Side-chain choices for a minibinder against a Dyadobacter histidine kinase

The starting design is a 63-residue minibinder that rests its first and third helices against a histidine kinase from Dyadobacter, possibly a single domain of it.

Target: MEFIIIDDSVFDLFTQEKLLLKSGLASSVLTFSSAELAEEYLVQQSHEMPETVILLDLQMPGLNGFQFAEHYGLLPAGVRNRIRLFMISSTVDPNDFAEAESNPFIIRLLPKPLDLVLLRSLLQA

Starting binder: MSARERSQVETARQLYRVMDDLTPEERALFERAERLREAGRFDEAAEPYFEASRKVIERYARQ

Along binder helix 1, Ser7, Gln8, Glu10, Thr11, Gln14 and Val18 meet target Lys112, Phe11, Pro113, Thr15, Leu19 and Lys22, respectively. Binder Arg4 and Asp20 form salt bridges with target Asp8 and Lys22, while helix 3 covers target Phe11, Phe14 and Lys18.

All structures and binding effects here are computed, not measured. Each variant is compared with the template, the best design so far, from which it is made. Residues not marked as the target's are the binder's.

Q: Up, down or flat: predicted binding after A52G?

A: Down. Neither residue at this helix 3 position keeps a target contact, though Val18 gains one with target Leu19. The contacts do not explain the drop; glycine may destabilize the helix.

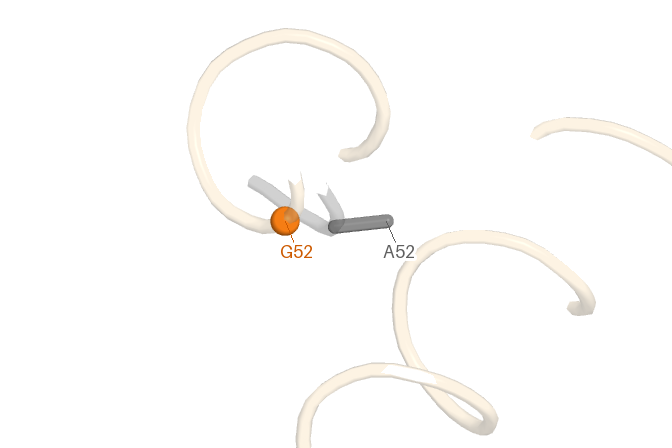
A52G has no target residue near enough to draw; close-ups show old side chains gray, new ones orange and target residues blue. Only one of the repeated predictions is pictured each time, with dashes for its possible hydrogen bonds; some don't hold up in repeat predictions, and the text doesn't count them.

Q: Is Q8M+Q14F a predicted upgrade over the template?

A: No, it is a large downgrade. The glutamines lie against target Phe11 and Leu19, and with both made hydrophobic the binder has no reliable placement. This pair alone cannot apportion the blame.

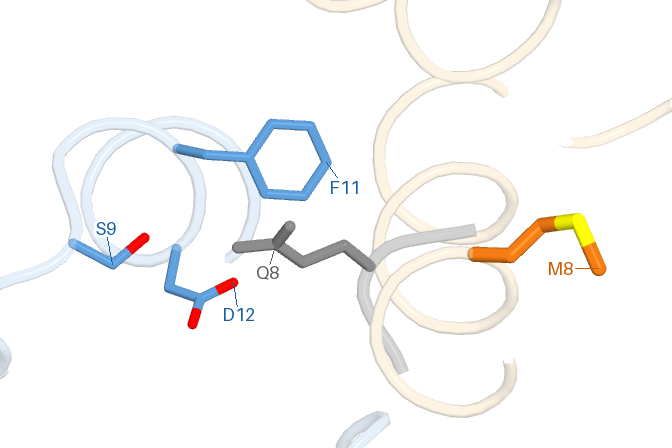
Q8M, overlaid on the template's pose, is shown with target Ser9, Phe11 and Asp12.

Q: Is Q14F alone expected to be affinity-enhancing, affinity-reducing or neutral?

A: Strongly affinity-reducing. Replacing the glutamine beside target Leu19 suffices to leave the docking uncertain. A rigid ring may not fit where a flexible amide does.

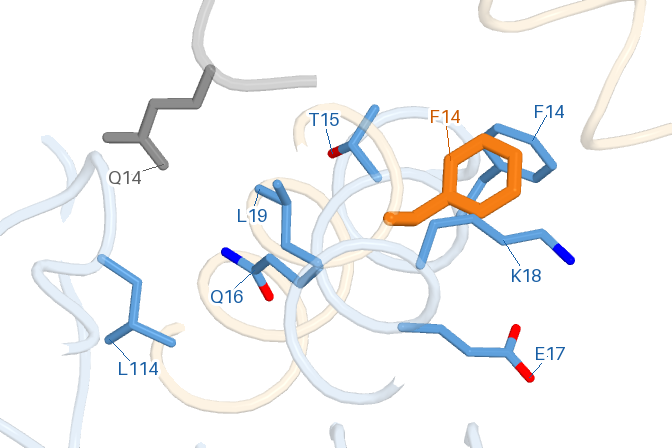
Q14F, overlaid on the template's pose, is shown with target Thr15, Leu19 and Leu114.

Q: True or false: S7E boosts predicted affinity.

A: False; it falls sharply. Ser7 sits against target Lys112, but the glutamate variant finds no convincing pose. Despite the nearby positive charge, small size may matter more here.

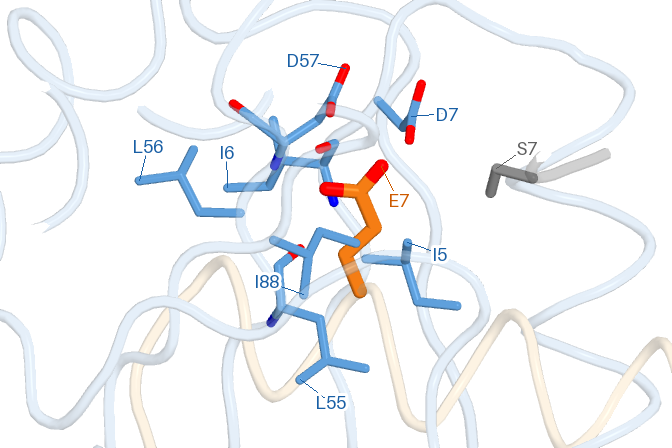
S7E, overlaid on the template's pose, is shown with target Asp7, Asp57 and Ile88.

Q: Does modelled binding go up, go down or stay flat after V18E+D20S?

A: Far down. Val18 and the loop residue Asp20 both engage target Lys22 in the template, whereas the variant cannot be placed reliably. Losing the nonpolar contact, the salt bridge or both could be responsible.

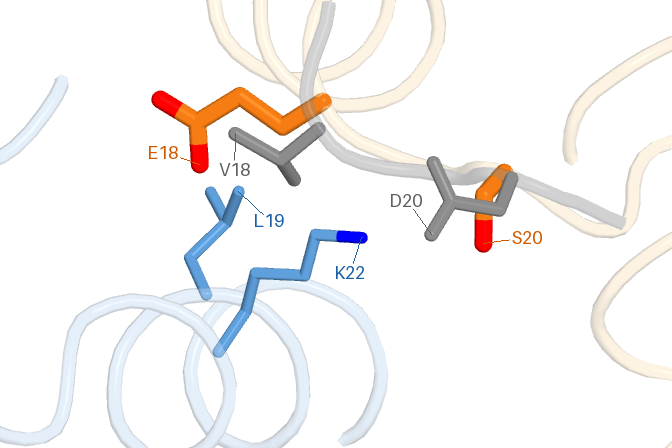
V18E+D20S is shown with target Leu19 and Lys22.

Q: Is Y60E an upgrade for predicted binding?

A: No, it is a large downgrade. Like tyrosine, glutamate touches target Phe14 and Lys18, and it adds a salt bridge to that lysine. Gln14 and Val18 gain contacts too. Apparently these cannot replace an aromatic ring's broad nonpolar surface.

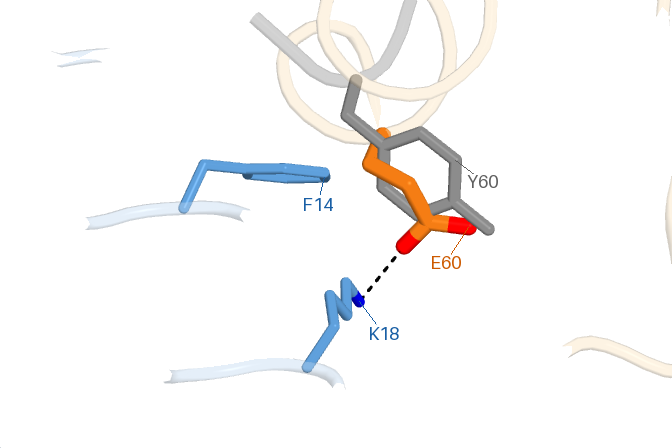
Y60E is shown with target Phe14 and Lys18.

Q: Does E10W enhance, reduce or preserve computed affinity?

A: It greatly reduces it. Glu10 leans on target Pro113, and with tryptophan no dependable pose emerges. Aromatic rings often suit proline, but this one may be too bulky.

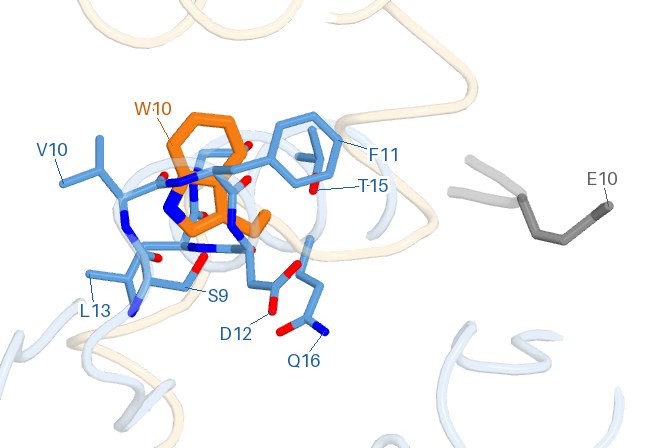
E10W, overlaid on the template's pose, is shown with target Ser9 through Gln16.

Q: True or false: Q8K raises expected affinity.

A: False; it drops steeply. Gln8 rests on target Phe11, while the lysine variant's placement is uncertain. A positive charge may be poorly accommodated beside this hydrophobic surface.

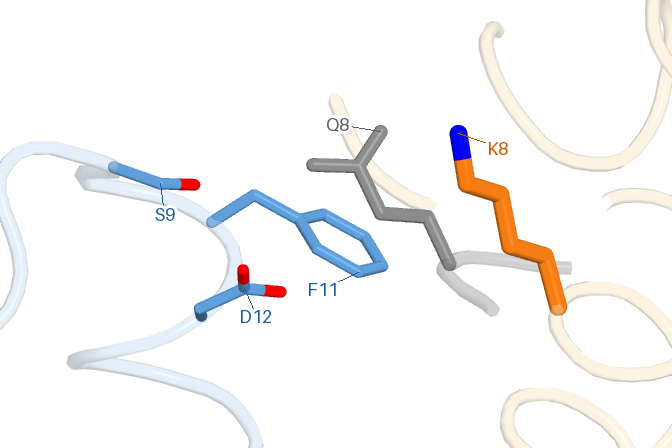
Q8K, overlaid on the template's pose, is shown with target Ser9, Phe11 and Asp12.

Q: Up, down or flat: predicted binding after Q8N+L15Y?

A: Far down, with no trustworthy pose. Asparagine may be too short to reach target Phe11, or tyrosine may crowd target Phe14, Thr15, Lys18 and Leu19, which Leu15 only grazes.

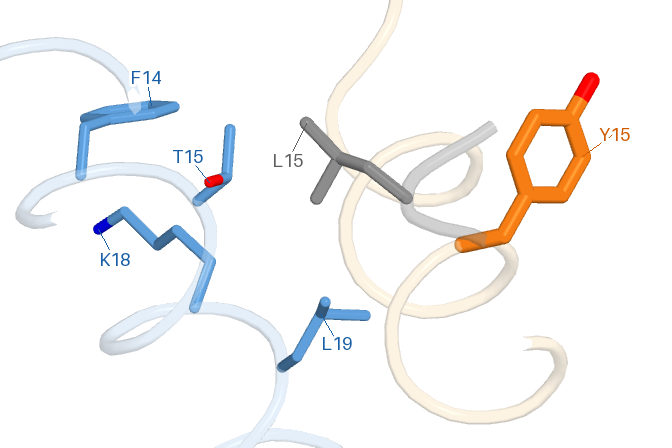
L15Y, overlaid on the template's pose, is shown with target Phe14, Thr15, Lys18 and Leu19.

Q: Is R37Y an upgrade for modelled binding?

A: Yes, and it joins the template. Neither side chain at this helix 2 position steadily touches the target. Elsewhere, Ser7 shifts its packing from target Lys112 to target Ser90, Gln14 hydrogen-bonds to the backbone of target Leu114, and Leu15 settles against target Thr15. The benefit seems indirect, perhaps through how the helices sit together.

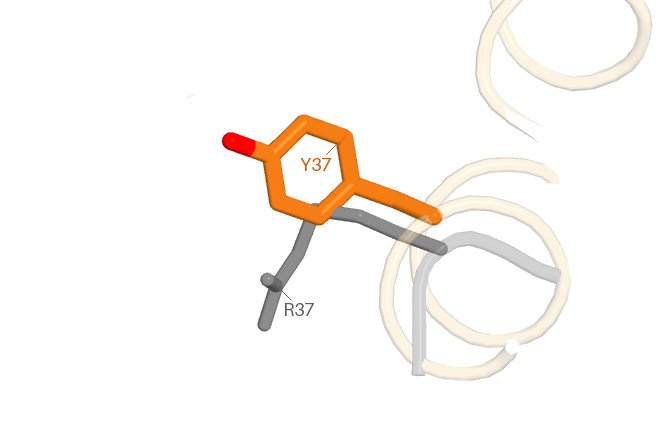
R37Y is shown with no target residue close enough to draw.

Q: Is L15V predicted to be affinity-enhancing, affinity-reducing or neutral?

A: Affinity-reducing. Leucine contacts target Phe14 and Thr15; valine gives up the former and adds target Lys18 and Leu19. Amid other gains and losses, Gln14 loses its backbone hydrogen bond. Leucine's longer reach and greater helix preference may both matter.

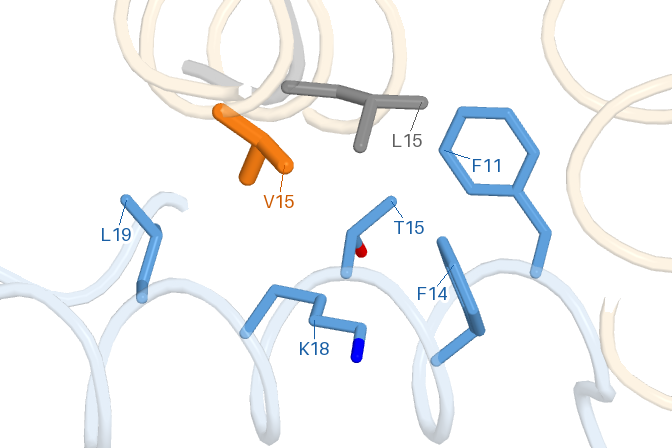
L15V is shown with target Phe14, Thr15, Lys18 and Leu19.

Q: True or false: S7N+I57Q boosts computed affinity.

A: False; it falls sharply. Ser7 fits against target Ser90 and hydrogen-bonds to the backbone of target Lys112, while Ile57 covers target Phe11 and Phe14. The variant has no clear docking, perhaps from crowding the first site or making the second polar.

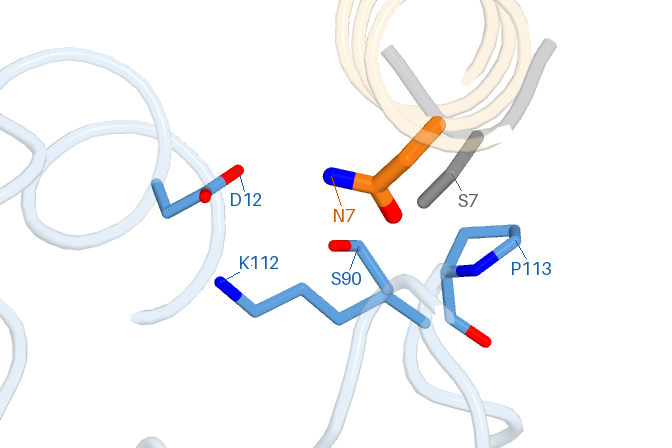
S7N, overlaid on the template's pose, is shown with target Ser90, Lys112 and Pro113.

Q: Up, down or flat: expected binding after Q8L?

A: Down. Leucine loses glutamine's contact with target Phe11 and merely brushes target Ser9 and Asp12. Together with Q8K, this suggests that a neutral, polar side chain suits this border between aromatic and polar surfaces.

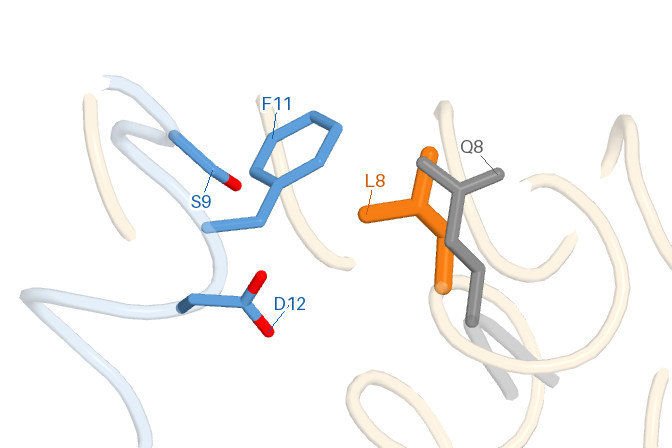
Q8L is shown with target Ser9, Phe11 and Asp12.

Q: Is T11I+Y60I a predicted upgrade over the template?

A: No, it is a large downgrade. Ile11 keeps threonine's contacts with target Phe11 and Thr15 and adds target Lys112 and Pro113. Ile60 retains target Phe14, but both it and Val18 lose target Lys18. Removing tyrosine is a plausible cause given Y60E, though neither edit is isolated.

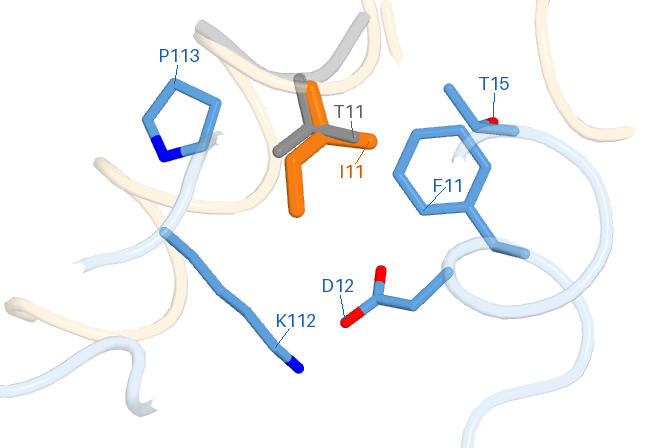
T11I is shown with target Phe11, Thr15, Lys112 and Pro113.

Q: Is R4Q+T11M modelled as affinity-enhancing, affinity-reducing or neutral?

A: Affinity-enhancing, and both edits carry forward. Position 4 only skims the loop around target Ser90, before and after. Met11 keeps target Phe11 and Thr15 and extends to target Asp12, Gln16, Lys112 and Pro113. Its flexible chain may fill space that threonine leaves empty, but the credit belongs to the pair.

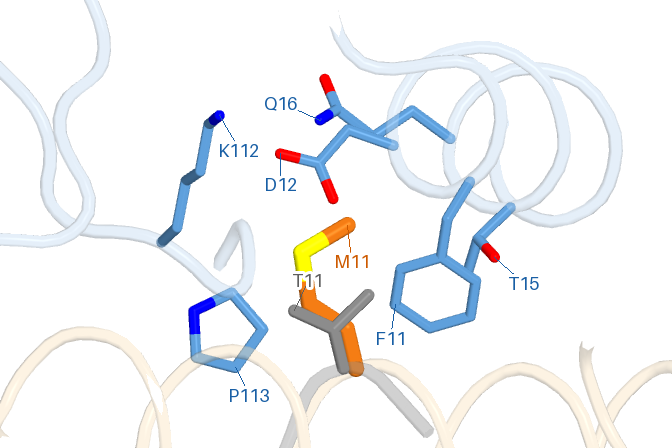
T11M is shown with target Asp12, Gln16, Lys112 and Pro113.

Q: True or false: S7D+L15Q raises predicted affinity.

A: False; it drops steeply, and the pose becomes doubtful. Aspartate brings charge where serine meets target Ser90 and Lys112, and glutamine brings polarity where leucine covers target Phe14 and Thr15. Either could be costly to bury.

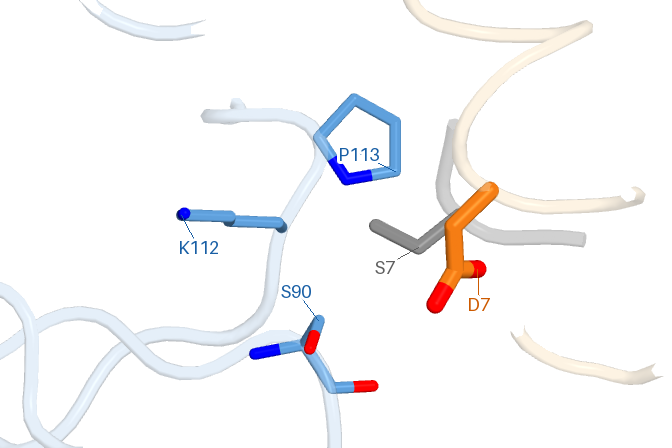
S7D is shown with target Ser90, Lys112 and Pro113.

Q: Up, down or flat: computed binding after Q14W+V56W?

A: Far down. Trp14 reaches target Leu19, Leu114 and Leu116, but forfeits target Pro113 and glutamine's backbone hydrogen bond. Position 56 moves from target Phe14 to target Lys18. Although Met11 and Tyr60 gain new partners, Met11 loses target Phe11 and Asp12, and Ser7 loses target Ser90. The added bulk may displace the binder.

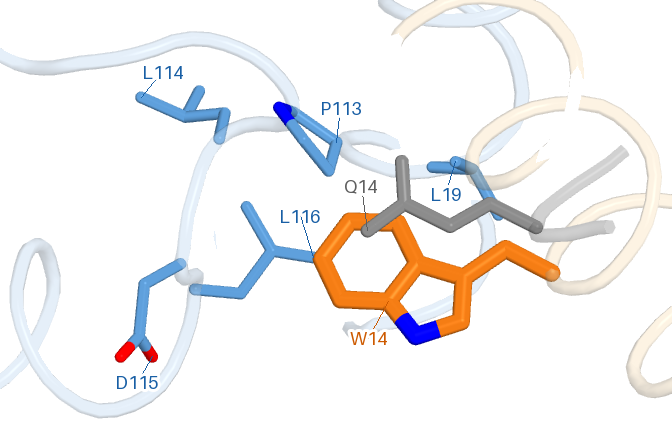
Q14W is shown with target Leu19, Pro113, Leu114 and Leu116.

Q: Is S53V an upgrade for predicted binding?

A: Yes, and it is kept. Both side chains meet target Phe11 from helix 3, but nonpolar valine probably suits the ring better than a hydroxyl does. Phe50 joins that ring as Ile57 leaves it. Gln14 gains target Leu19 and Leu15 gains target Lys18, while Met11 loses target Thr15.

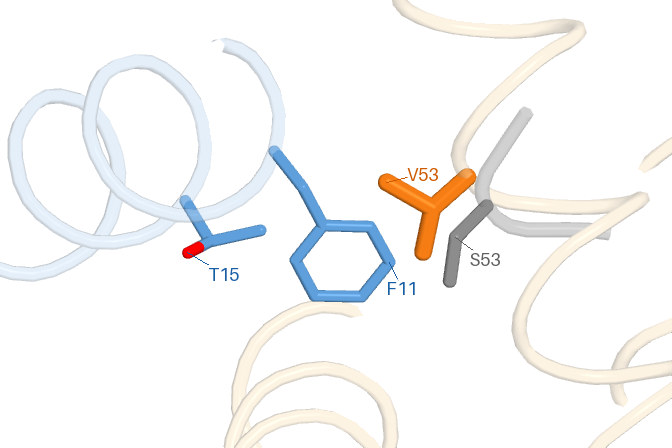
S53V is shown with target Phe11 and Thr15.

The best design overall carries R4Q+T11M+R37Y+S53V. It is predicted to bind far better than the start, with a confidently modelled interface.

Final binder: MSAQERSQVEMARQLYRVMDDLTPEERALFERAERLYEAGRFDEAAEPYFEAVRKVIERYARQ

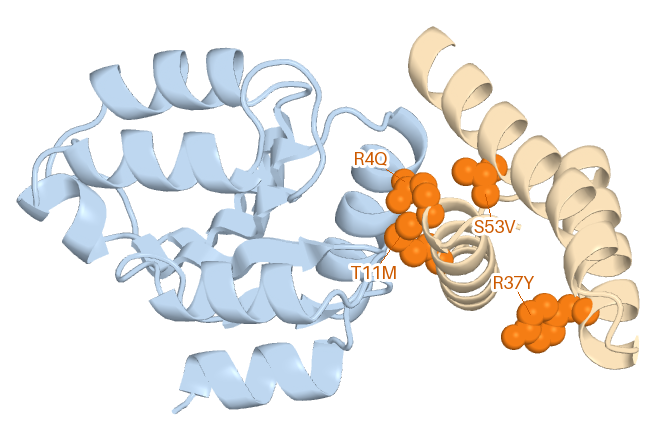
The final complex shows the target in pale blue, the binder in pale orange and the side chains changed from the start as orange spheres.

The predictions favor nonpolar cover for target Phe11 and Phe14, supplied by binder Leu15, Phe50, Val53, Val56, Ile57 and an aromatic Tyr60. Along helix 1, they favor a small Ser7 beside target Ser90 and Lys112, a neutral Gln8 hydrogen-bonding to target Asp12, and flexible, polar Glu10 and Gln14 beside target Pro113. Tyr37 appears to help from outside the interface. A long, flexible Met11, and Val18 and Asp20 around target Lys22, are also favored, though only on the evidence of paired edits.

The predictions argue against bulky rings at binder positions 10 and 14, charge at 7, 8 or 60, leucine at 8, valine at 15 and glycine at 52. Extra contacts alone do not ensure better predicted binding; each side chain needs the size and polarity to match the surface it meets.